# Mutating a nanobody against a Solanum germin-like protein

Target, germin-like protein from Solanum: MLTTYRAQHSGISLVQIDYAPYGLNPPHTHPRGTEVLTVLEGTLYVGFVLSNPGPNMKNKLFTKILHPGDVFVFPIGLIHFQFNVGKTKAVAFLWT

Starting nanobody, numbered sequentially along the chain: EVQLVESGGGLVQAGGSLRLSCVASGIIDPDSMMAWYRQPPGNERDWVATILKEIPSYADSVKGRFTVSRDNAKNTLYLQMNSLEPEDTATYYCWDMSENIWGQGTLVTVSS

Modelled complex:
């Protein structure tokens, strides 16, 4: 349940993503550069995983609940997700 | 170090059911996303189902037939597969996002 609008010029891409109620943007197998997400409508639960070096250190999961107007940055190369925890549609823009 | 081990695969006739289990050997963040993927013979690994904060999500091809669930007390992720079709034949892999680890896979073969 994703609707996308893509504009690309000078190496910058912009994608609009519509999330159905309780919708998940499933994990992508192709990593992208740094991604910036801005919520336009609804509420998104987002996060990424920071890898820790060494076998005795666990990875760190960073999460946040985003409201309209909030911005979140997904650092380059990190596994991330966006999840609509609400009962209504959510809309976000993703810049890469 | 945490390892994931899948089990429950096997040969089943079309229309049948299987339940896959994925047991973690260590502590998994209960807020982590966990997922099932599958790799059909000769193809790339495809997403099947995800569970995050007890809320499941499914690929369109399996909605209504597959159910993902998680038992944090047992460190186990489950995939109940009903109404299996030959197209469901694949190696099924468990994945944990927070540790970015995969299991070794369990083979499911669905015959006509």
């Amino acid at each position: 349940m994703l609707t996308t609008y893509r504009a690309q010029h000078s190496g910058i891409s912009l994608v609009q993503i519509d999330y159905a109620p309780y919708g998940l943007n499933p994990p992508h197998t192709h990593p992208r550069g740094t991604e910036v997400l801005t919520v336009l409508e609804g509420t998104l639960y987002v996060g990424f995983v920071l890898s820790n070096p060494g076998p005795n250190m666990k990875n760190k999961l960073f999460t946040k609940i985003l409201h309209p107007g909030d911005v979140f940055v997904f650092p380059i190369g990190l596994i991330h997700f966006q999840f609509n925890v609400g009962k209504t549609k959510a809309v976000a823009f993703l810049w890469t | 170090e945490v390892q994931l081990v899948e089990s429950g695969g096997g040969l089943v006739q079309a229309g049948g059911s299987l339940r896959l289990s994925c047991v973690a050997s260590g502590i998994i963040d209960p807020d982590s996303m966990m997922a099932w993927y599958r790799q059909p013979p000769g193809n790339e690994r495809d997403w099947v189902a995800t569970i995050l904060k007890e809320i499941p999500s499914y690929a369109d091809s399996v909605k209504g037939r597959f159910t993902v669930s998680r038992d944090n007390a047992k460190n186990t992720l489950y995939l109940q597969m009903n109404s299996l079709e030959p197209e469901d034949t694949a190696t099924y892999y468990c994945w944990d996002m927070s540790e970015n680890i995969w299991g070794q896979g369990t083979l499911v073969t669905v015959s006509s």

All structures and outcomes here are computed predictions, plausible but not confirmed by measurement.

## Step 1: D29->S and E99->Y

Problem: What happens when the binder loses two negative charges, through D29->S in CDR1 and E99->Y in CDR3?

Solution: The pair is predicted to be neutral. Neither this variant nor the starting nanobody can be placed reliably on the target, so there are no contacts to interpret. The starting design remains the baseline, the best design so far.

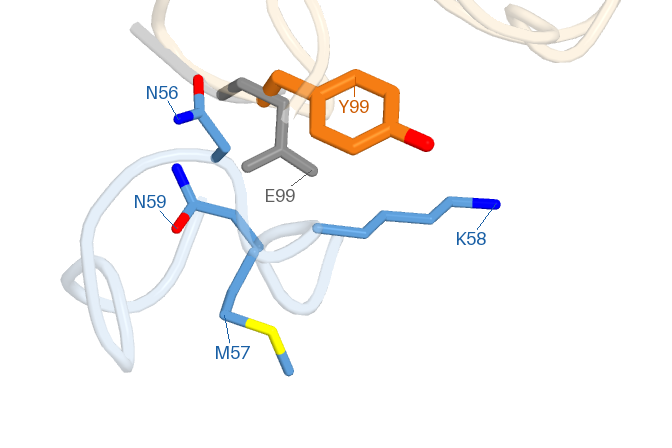
E99->Y near target N56, M57, K58 and N59, with the old side chain gray, the new one orange and target residues blue. Here and below, any dashes link polar atoms that lie close in one sampled model; the description keeps to bonds found in a majority of the models.

## Step 2: D31->M and E99->Y

Problem: How does E99->Y fare alongside D31->M, which puts a hydrophobic side chain in CDR1?

Solution: The variant ranks about the same, and the baseline stays. Its position on the target is still uncertain, so little can be inferred about either site.

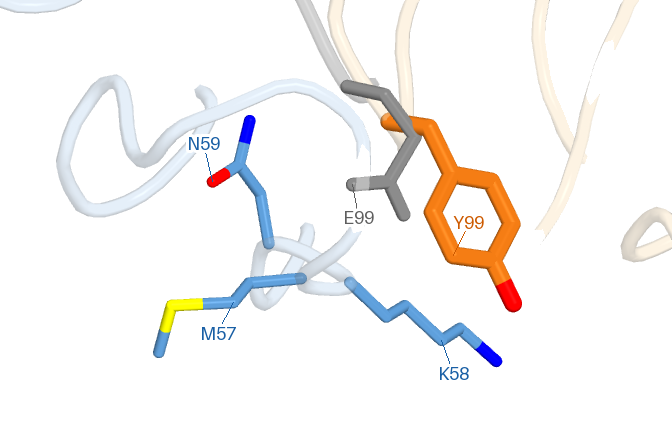
E99->Y with target M57, K58 and N59.

## Step 3: N100->M

Problem: What is the effect of N100->M, which exchanges a polar amide in CDR3 for a longer, nonpolar side chain?

Solution: The mutation is predicted to be deleterious and is dropped. With no dependable binding geometry before or after, contacts cannot explain why.

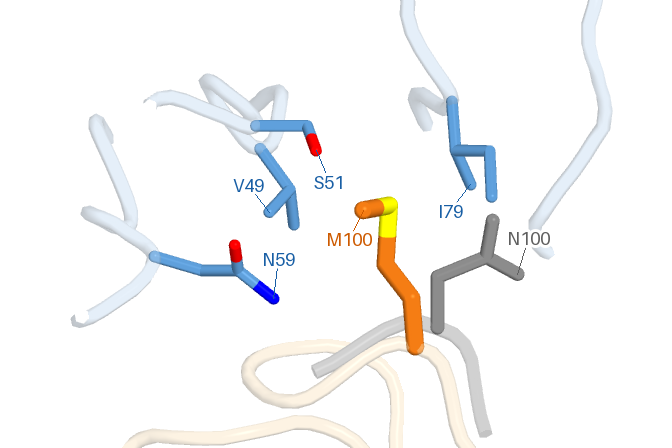
N100->M with target V49, S51, N59 and I79.

## Step 4: I55->Y and S98->T

Problem: How does the binder respond to I55->Y in CDR2 together with S98->T in CDR3?

Solution: It is expected to be a stronger binder and becomes the baseline. The nanobody now takes a defined position, with its Y55 against target Y22 and F83. Its T98 rests on target N59 and forms a backbone hydrogen bond with that residue. Tyrosine plausibly suits the aromatic patch, while branched threonine may steady CDR3, but this step cannot separate their contributions.

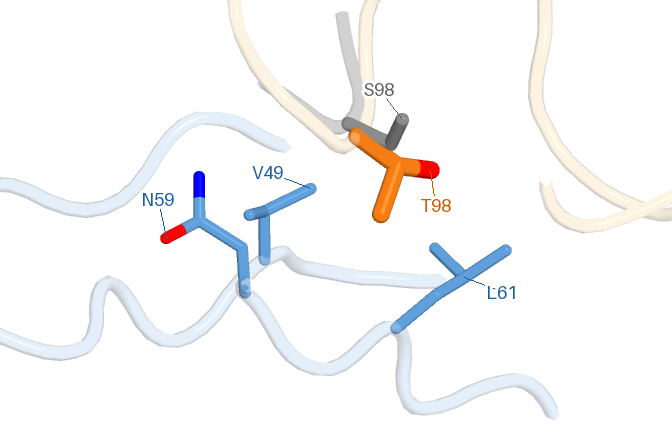
S98->T with target V49, N59 and L61.

## Step 5: S32->T

Problem: Does adding a methyl group in CDR1, with S32->T, make a difference?

Solution: The mutation is predicted to be tolerated, with no gain, and is not kept. Serine and threonine both only graze target L61, so the methyl probably has little surface to bury.

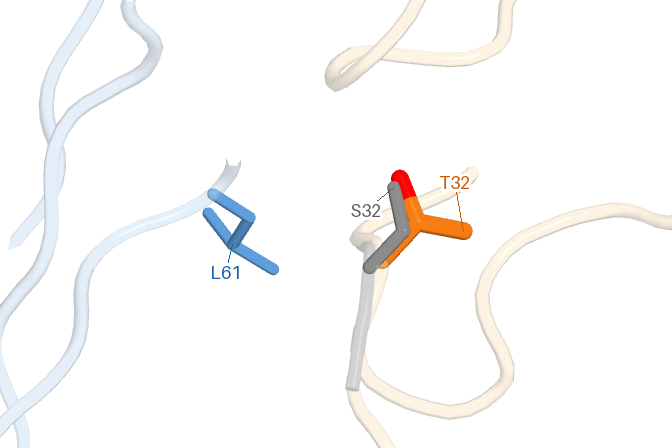
S32->T with target L61.

## Step 6: L52->I

Problem: What follows from moving a side-chain branch point in CDR2, with L52->I?

Solution: The variant ranks level with the baseline, which stays. Either isomer lies against target Y45, F81 and F83, suggesting that this aromatic surface accepts both shapes. A salt bridge appears between binder E99 and target K58 without lifting the ranking.

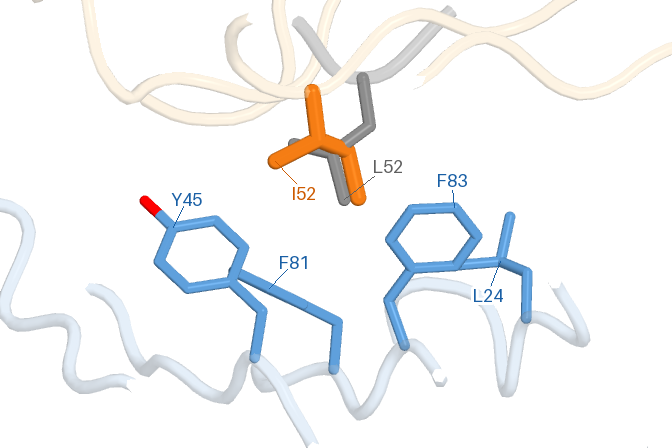
L52->I with target L24, Y45, F81 and F83.

## Step 7: Y55->I and M97->A

Problem: What results from the CDR2 reversion Y55->I combined with M97->A in CDR3?

Solution: The variant is predicted to bind more weakly and is discarded. In the baseline, binder Y55 meets target Y22 and F83, and binder M97 sits among target P27, V49, I79 and F81. The variant no longer has a reliable placement. Lost packing at both patches is a likely cause, though neither mutation can be blamed alone.

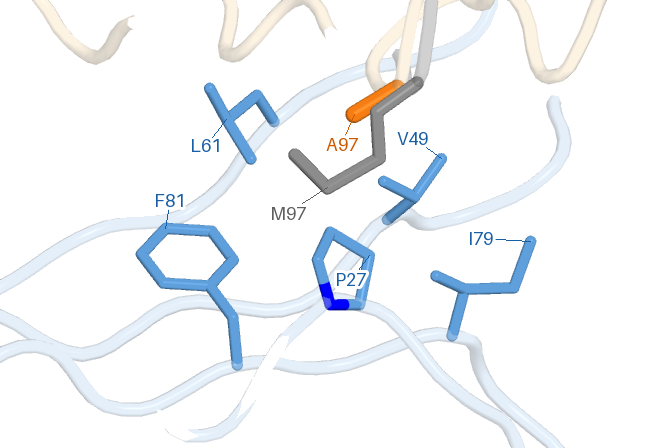
M97->A with target P27, V49, L61, I79 and F81.

## Step 8: T50->N and N100->I

Problem: How do T50->N in CDR2 and N100->I in CDR3 act together?

Solution: Their combined effect is predicted to be neutral, so neither is kept. Binder T50 presses on target L24, whereas N50 only brushes it. Binder I100 keeps the contact with target I79 and adds target V49, which binder M97 loses. The contacts seem to be redistributed more than improved.

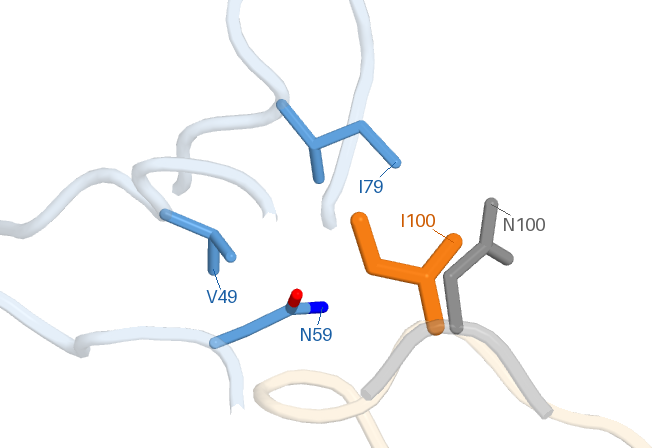
N100->I with target V49, N59 and I79.

## Step 9: I27->T

Problem: What does the smaller, more polar side chain of I27->T do in CDR1?

Solution: Predicted binding is about the same, and the baseline holds. Both residues make a backbone hydrogen bond to target K58, an interaction that probably depends little on the side chain.

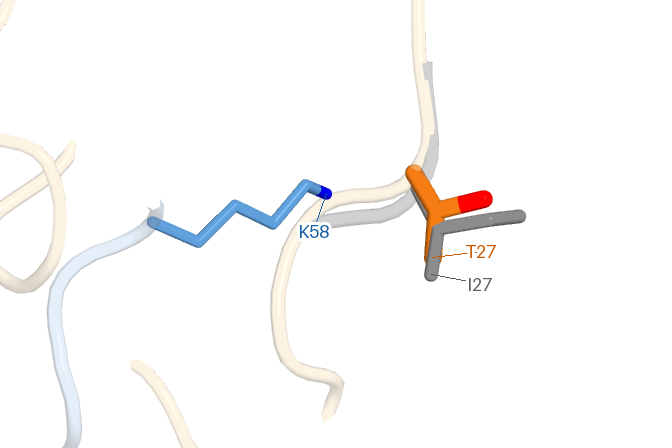
I27->T with target K58.

## Step 10: P56->K and M97->L

Problem: What comes of pairing P56->K in CDR2 with M97->L in CDR3?

Solution: The variant is predicted to bind far more tightly and becomes the baseline. Binder L97 contacts the same target residues as methionine: P27, V49, I79 and F81. Binder K56 lightly touches target Y22 and F83, where proline has no consistent contact, and neighbouring binder Y55 gains target Y45.

Leucine, being less flexible than methionine, may fill the hydrophobic patch at a lower entropic cost, and removing proline may let CDR2 adjust. Either or both could account for the gain.

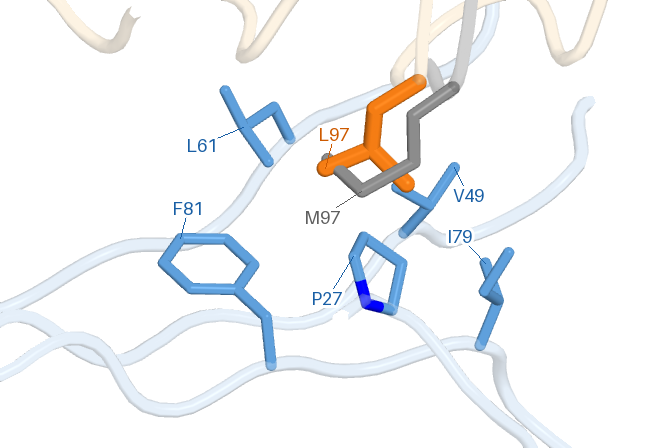
M97->L with target P27, V49, L61, I79 and F81.

## Step 11: T50->S

Problem: Does removing a methyl group in CDR2, with T50->S, make a difference?

Solution: The mutation is predicted to be beneficial and joins the baseline. Serine makes slighter contact with target L24 than threonine does. Binder framework residue W47 gains target P26, while binder K53 loses target Y45. The smaller residue may give W47 room to settle. Easing off L24 is unlikely to be the whole reason, since N50 does that too in the neutral pair of step 8.

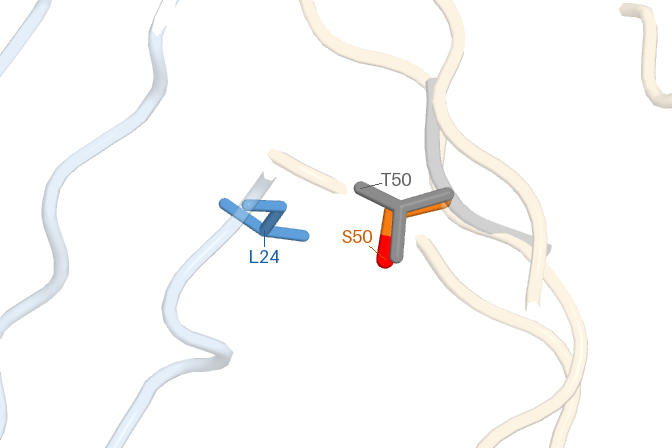
T50->S with target L24.

## Step 12: S32->T

Problem: How does S32->T in CDR1 behave on the current baseline?

Solution: It is again predicted to be neutral and is left out. Either residue only skims target L61, consistent with a position at the rim of the interface.

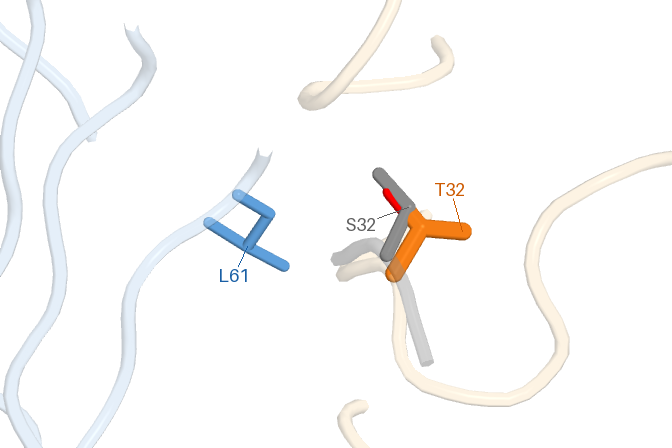
S32->T with target L61.

## Step 13: D29->S

Problem: What does the CDR1 mutation D29->S do on its own?

Solution: The ranking hardly moves, and the baseline is retained. Serine gives up the aspartate's faint contact with target L61, apparently at little cost. Elsewhere, binder N100 takes over from binder W95 against target I79.

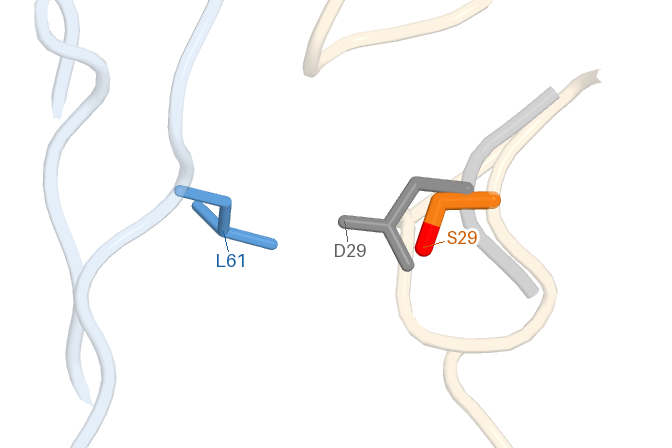
D29->S with target L61.

## Step 14: D29->S and L52->I

Problem: What happens when D29->S in CDR1 is combined with L52->I in CDR2?

Solution: The variant is expected to be a comparable binder and is not adopted. Binder S29 again lacks a lasting contact. Binder I52 holds target Y45 and F83 but loses F81, a loss that seems tolerable here.

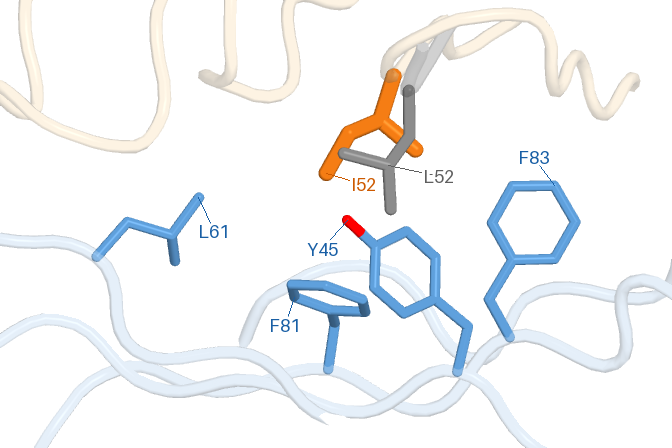
L52->I with target Y45, L61, F81 and F83.

## Step 15: Y55->A

Problem: What is the effect of Y55->A, which reduces an aromatic CDR2 side chain to a methyl group?

Solution: The mutation is predicted to be damaging, so the baseline keeps tyrosine. Alanine still meets target F83 and V85 but does not reach target Y45. Binder M33 gains target F83, and binder N100 replaces W95 against target I79, without making up the difference. This single mutation shows that the tyrosine side chain matters, probably through its wider coverage of the aromatic patch.

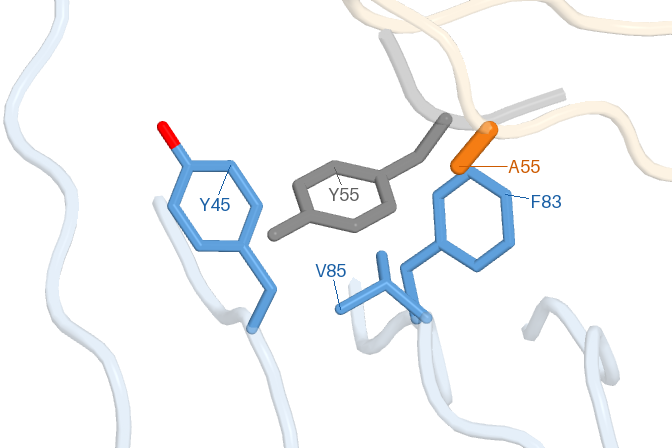
Y55->A with target Y45, F83 and V85.

## Step 16: L52->I

Problem: How does L52->I in CDR2 fare alone on the current baseline?

Solution: It ranks about the same, and leucine stays. Both side chains contact target Y45, F81 and F83, again suggesting that the position of the branch matters little.

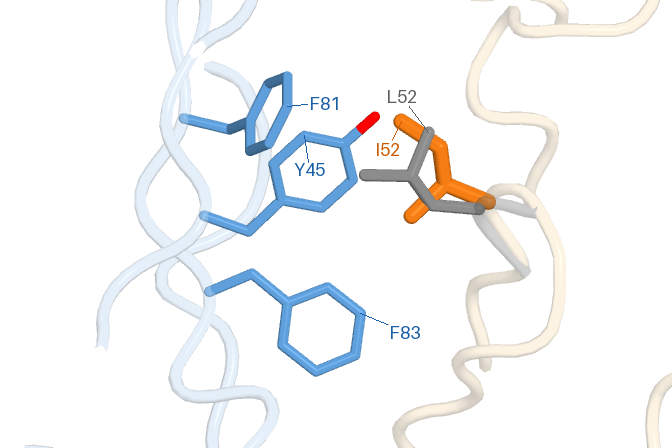
L52->I with target Y45, F81 and F83.

## The resulting design: T50->S, I55->Y, P56->K, M97->L and S98->T

The best design is the baseline reached in step 11. It ranks far better than the start, and its interface is predicted with moderate confidence.

Final nanobody: EVQLVESGGGLVQAGGSLRLSCVASGIIDPDSMMAWYRQPPGNERDWVASILKEYKSYADSVKGRFTVSRDNAKNTLYLQMNSLEPEDTATYYCWDLTENIWGQGTLVTVSS

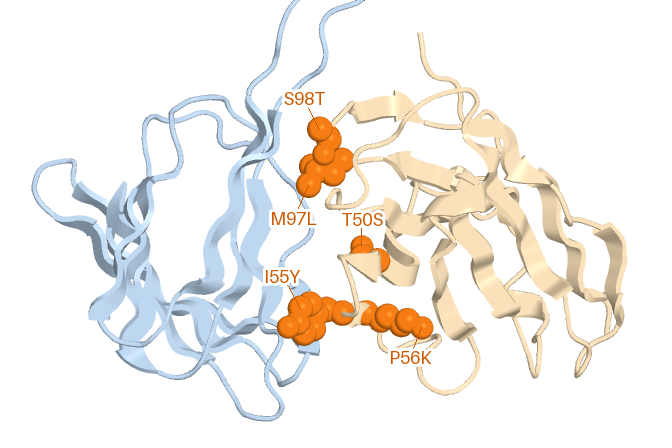
The final complex, with the target pale blue, the binder pale orange and side chains that differ from the start as orange spheres.

## What this target wants from a binder

The predictions favor covering two adjoining nonpolar patches. In CDR2, an aromatic binder Y55 spans target Y45, F83 and V85, while leucine or isoleucine at position 52 meets target Y45, F81 and F83. In CDR3, an aliphatic L97 sits among target P27, V49, I79 and F81, supported by binder W95. The bulky binder residues M33 and W47 extend this cover over target L24, P26 and P27. A small serine is preferred at binder position 50, while K56 and T98 are supported only as members of paired mutations.

Polar contacts rely largely on backbone atoms. Binder I27 and T98 form backbone hydrogen bonds with target K58 and N59 respectively, and binder S57 and E99 bond to the backbones of target Y22 and N59.

The predictions argue against alanine at binder position 55 and against combining Y55->I with M97->A. N100->M also ranks worse, though only tested on the uncertainly placed starting design. The substitutions tried at binder positions 27, 29 and 32 offer no expected gain.